# A minibinder for a bacterial type I site-specific deoxyribonuclease

A tryptophan marks one edge of this site on a bacterial type I site-specific deoxyribonuclease, and our 69-residue minibinder starts with the beginning of its first helix resting against it. Both binder helices extend across the neighbouring target surface. Every structure and outcome here is a computed prediction, with nothing measured in a laboratory.

Target sequence: MNSVGQRERMTQKRVIQLFTDHLGYHYLGNWHKREDNRNIEPGLVSAWLTKCGVSEVLIARALRQLDRAASLGEGRILYDANKEVYRLLRYGVKDKEGAGEQNQTVWLVDWKNPEANDFAIAEEVTYNGENKKRPDLVLYVNGIALGVIELKRSTVSVSEGIRQNLDNQQKAFIRNFFTTIQLVMAGNDLEGLRYGVIETPEKYYLQWKETAESPHANMLDRHLAQICNKQRLLELIHDFIVFDAGVKKTCRHNQYFGVTATKPFIQRNEGGIIWHTQGSGKV

Starting binder: HKMTPEEVAAFLAFLLPEAVKVYDPINAADKAEDGDDSSEEELEIQREPDIPLILSFLQQLVADLLAEQ

Each trial changes the template, meaning the best design so far. Below, residues numbered up to 69 are the binder's, and higher numbers are the target's.

## The helix flanks and a charged edge

Trial 1 makes the changes E7M/A19H, and the predicted outcome is a large loss of affinity. In the template, E7 lies against the target's W275, while A19, further along helix 1, grazes G258, V259 and T262. The variant cannot be placed reliably on the target. A polar histidine may be awkward to bury there, but either change could be responsible.

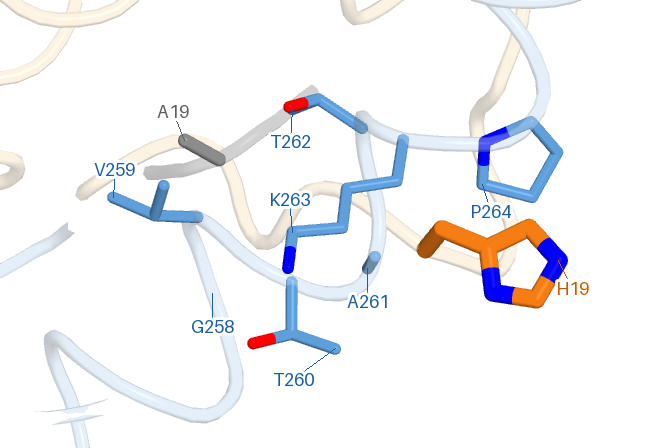
A19H, overlaid on the earlier pose near G258, V259 and T262, with the old side chain gray, the new one orange and target residues blue. These views use one predicted model apiece and draw its polar contacts as dashes; the discussion ignores those that don't recur across predictions.

In trial 2, predicted binding strength for E68K is higher than for the template. The old glutamate, near the end of helix 2, sits close to the target's E270, which is also negative. Lysine forms a salt bridge with it, so the gain plausibly comes from turning repulsion into attraction. V22 also picks up contact with F257. E68K is carried forward.

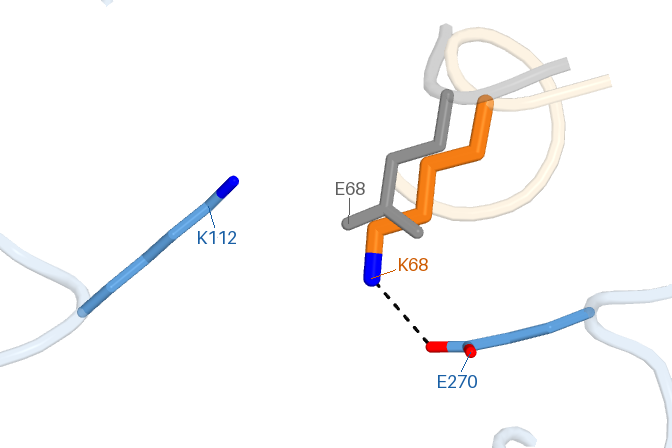
E68K with the target's K112 and E270.

In trial 3, E18N is predicted to underperform the template. Both side chains touch the target's F265 from helix 1. The losses lie elsewhere: V22 leaves F257 and G258, and P49 loses a backbone hydrogen bond to Q255. The shorter, neutral side chain may alter how the binder sits.

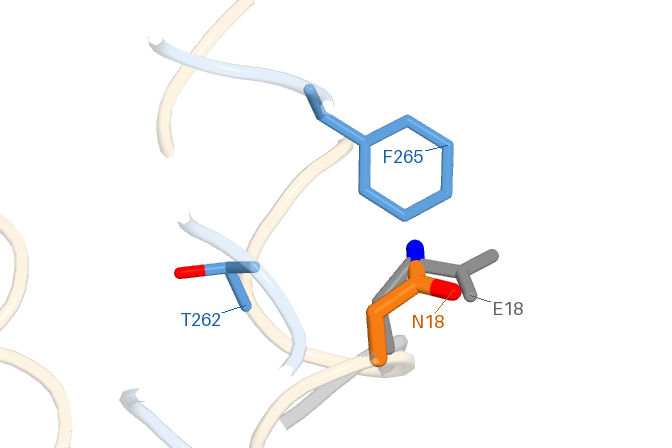
E18N beside the target's T262 and F265.

Trial 4 introduces P17S, and the modelled complex is likely tighter. Neither residue keeps steady contact with the target, yet further along helix 1, V22 meets A261, I26 meets F257 and N27 hydrogen-bonds to N254. Proline disrupts helical hydrogen bonding, so removing it may let this stretch settle against the target. P17S joins E68K in the template.

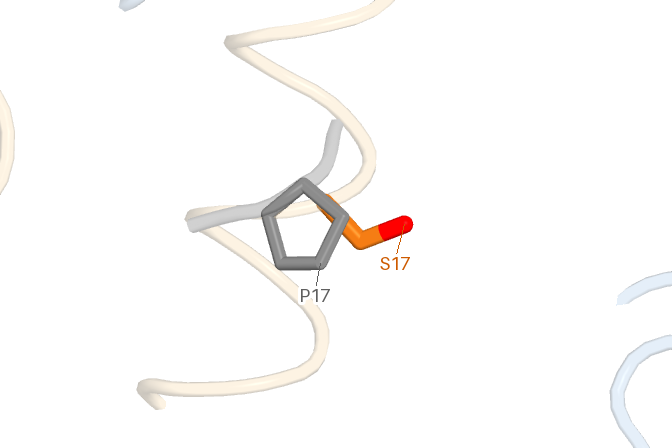
P17S, with no target residue close enough to draw.

## The hydrophobic face around I266 and V259

In trial 5, L65D sharply reduces predicted affinity. The leucine on helix 2 nestles against the target's I266, N269 and E270, whereas the aspartate variant has no dependable binding arrangement. The likely cost is twofold: I266 loses a nonpolar partner, and a negative charge arrives beside E270.

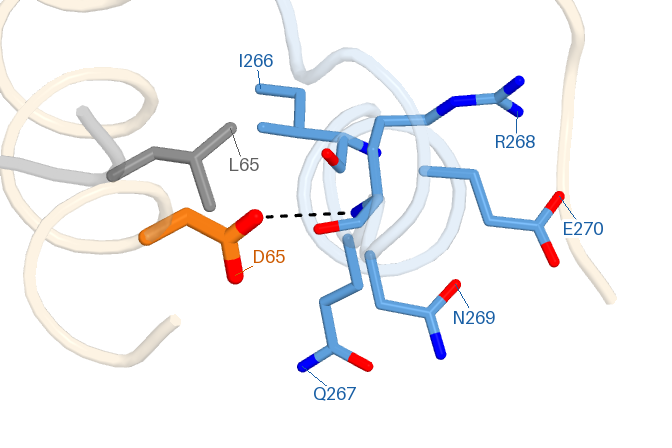
L65D near the target's I266, N269 and E270.

Trial 6 tests L61V, which is expected to bind worse than the template. Valine still touches the target's D239 and I266 but lacks leucine's reach to K263. I54 loses V259, and Q60 leaves R90 and moves a hydrogen bond from the backbone of H238 to that of I241. Side-chain length appears to matter here, even between hydrophobic residues.

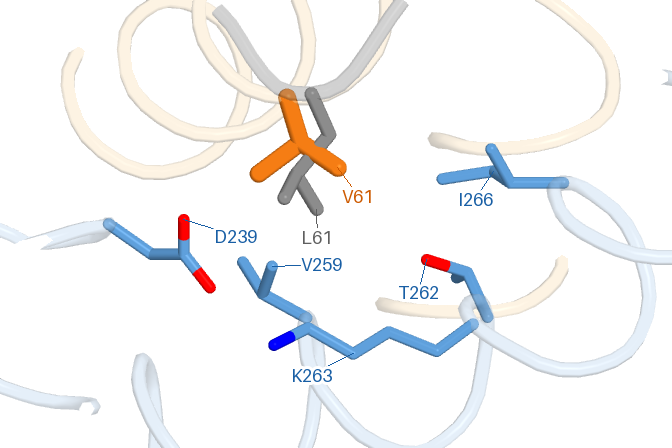
L61V among the target's D239, K263 and I266.

For trial 7, F11W/E48Q, the prediction is a loss of affinity. Tryptophan keeps the phenylalanine's contacts with I266 and N269 but loses the target's W275. On helix 2, glutamine gives up the glutamate's packing and salt bridge with K249 and only skims R252. Either loss could explain the result.

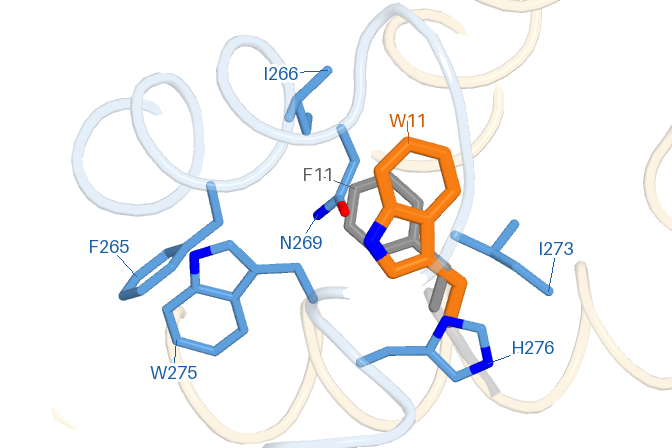
F11W beside the target's I266, N269 and W275.

In trial 8, computed binding strength for A19F seems level with the template. Alanine touches G258, and phenylalanine extends that contact to Q255 and V259. Elsewhere, E41 gains a salt bridge with K203, and I45 and Q46 gain backbone hydrogen bonds to R252, while D50 loses its bonds to R252 and Q255. These exchanges may cancel, and A19 stays. Since a large ring fits here, size alone is unlikely to explain trial 1.

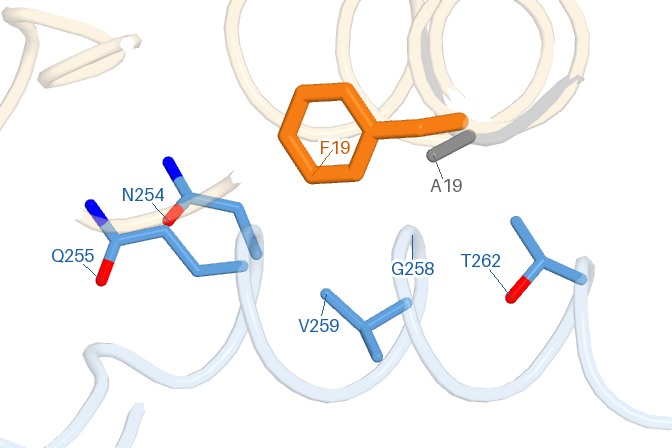
A19F with the target's Q255, G258 and V259.

In trial 9, L15S is predicted to underperform the template by a wide margin. Leucine on helix 1 spans T262 and I266, whereas serine reaches only T262. The binder shifts, bringing S56 onto V242 but separating E18 from F265, Y23 from Q255 and I26 from F257. This suggests that the leucine's nonpolar bulk helps position the whole helix.

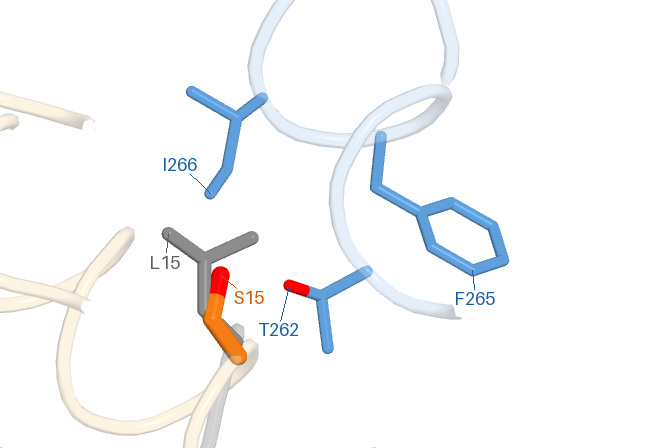
L15S beside the target's T262, F265 and I266.

With F57M in trial 10, the modelled complex is likely far looser. From helix 2, the phenylalanine sits among F240, V242, T250, C251 and V259. The methionine variant yields no trustworthy placement. Methionine is also hydrophobic, but its flexible, unbranched chain may fit this pocket poorly.

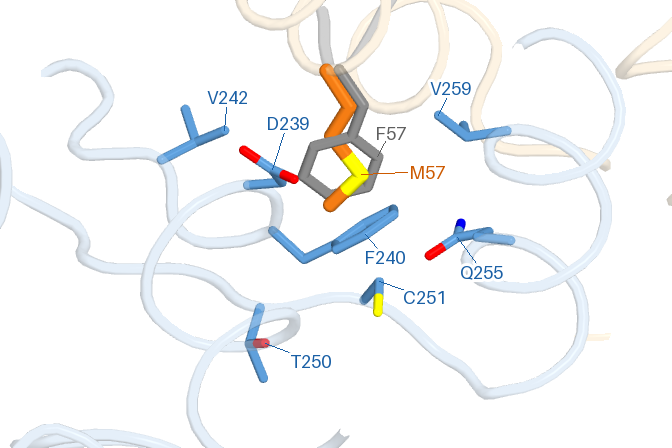
F57M among the target's F240, V242, C251 and V259.

## The rim and the pocket beside V242

In trial 11, F14Y is neutral for predicted affinity. The ring on helix 1 stays against F265, and tyrosine also reaches Q278. Q46 gains contact with K203, and R47 with R252. The added hydroxyl seems tolerated without clear benefit, so F14 stays.

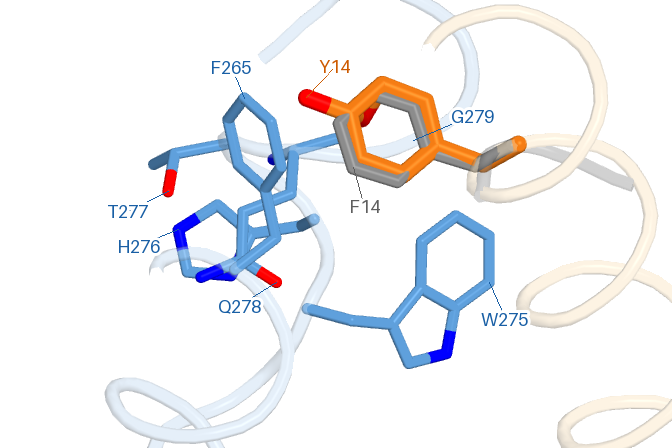
F14Y near the target's F265, W275 and Q278.

Trial 12 tests I45L, which is expected to bind about as well as the template. Isoleucine on helix 2 leans on K203, while leucine merely brushes Y204. The K203 contact probably contributes little, and the template is unchanged.

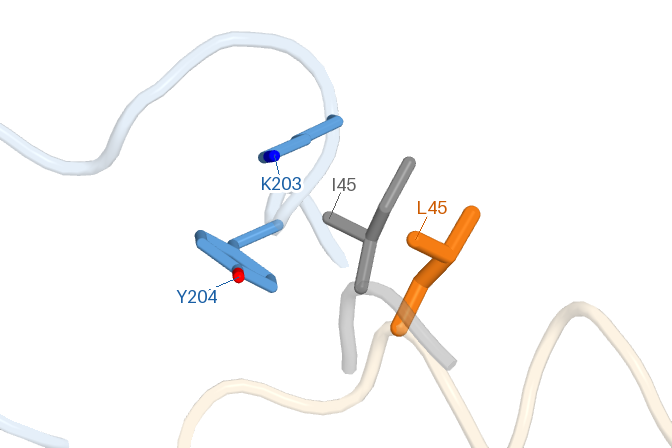
I45L with the target's K203 and Y204.

For trial 13, P49K/Q60I, the predicted outcome is a gain of affinity. P49 hardly reaches Q255, and lysine finds no lasting partner. Q60 touches R90 and hydrogen-bonds to the backbone of H238 and D239, whereas isoleucine makes only glancing contact with these and with I241 and V242. D50 gains packing against Q255, and I54 loses V259.

The contacts do not explain the gain. Removing a proline may help helix 2, but neither change is tested alone. Both enter the template.

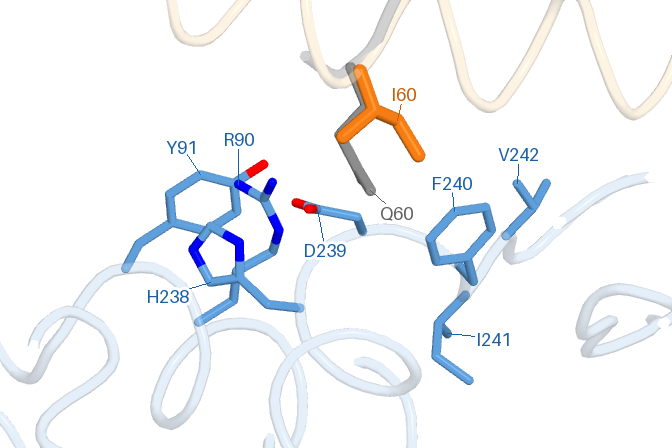
Q60I near the target's R90, H238, D239, I241 and V242.

In trial 14, predicted binding strength for F57L is level with the new template. Leucine retains F240, V242 and V259 but gives up T250 and C251, while L53 moves from K249 to C251. Branched leucine, perhaps helped by that neighbour, seems to suit the pocket better than methionine, although the two are tested on different templates. F57 stays.

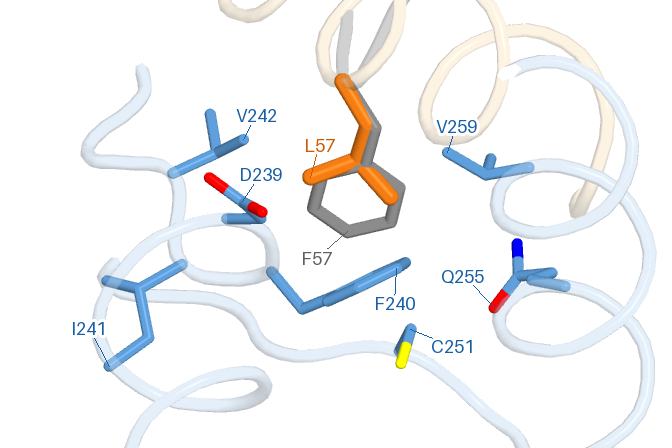
F57L among the target's F240, V242, C251 and V259.

## The polar stretch of helix 1

In trial 15, the modelled binding of E33A parallels the template's. Neither glutamate nor alanine consistently touches the target, which fits the neutral result. E33 is retained.

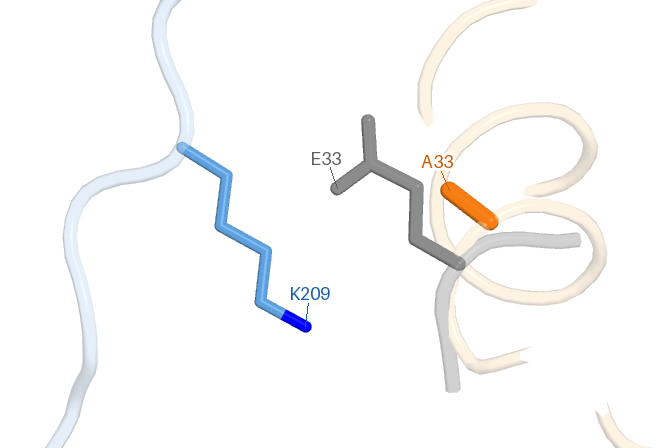
E33A with the target's K209.

With N27A in trial 16, the predicted complex is about as tight as the template's. Asparagine's hydrogen bond to N254 gives way to a faint contact. A bond that competes with water often adds little, which may be the case here. N27 stays.

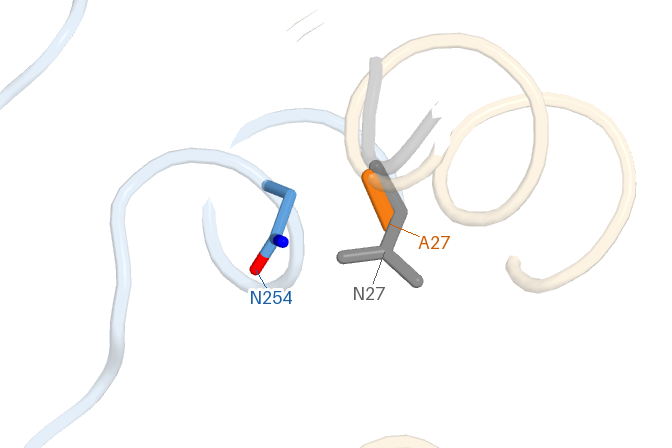
N27A beside the target's N254.

## The interface as a whole

The best design carries P17S/P49K/Q60I/E68K. It is predicted to bind far better than the starting binder, and its interface is modelled with confidence.

Final binder: HKMTPEEVAAFLAFLLSEAVKVYDPINAADKAEDGDDSSEEELEIQREKDIPLILSFLQILVADLLAKQ

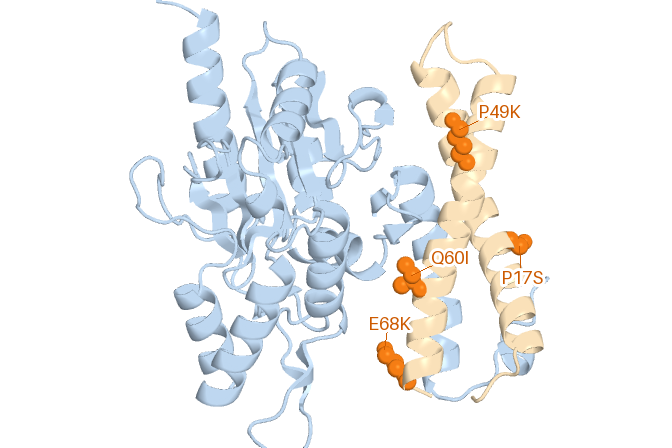
The final complex, with the target pale blue, the binder pale orange and the side chains that differ from the start as orange spheres.

The predictions favor a hydrophobic face shared between the two helices. Leucines at binder positions 15, 61 and 65 gather around the target's I266, and phenylalanine or leucine at 57 occupies the pocket formed by F240, V242 and V259. At the edge, F11 meets W275, and either phenylalanine or tyrosine at 14 covers F265. The predictions also favor lysine at 68 opposite E270, serine over proline at 17, and K49 with I60 as a pair. Positions 27, 33 and 45 tolerate the changes tried, and 19 accepts phenylalanine.

They argue against small polar or acidic replacements for the leucines, valine at 61, methionine at 57 and asparagine at 18. E7M/A19H and F11W/E48Q are disfavored as pairs, with the individual effects unresolved. Overall, the predictions favor preserving the nonpolar fit while improving charge pairing and, probably, helix regularity around it.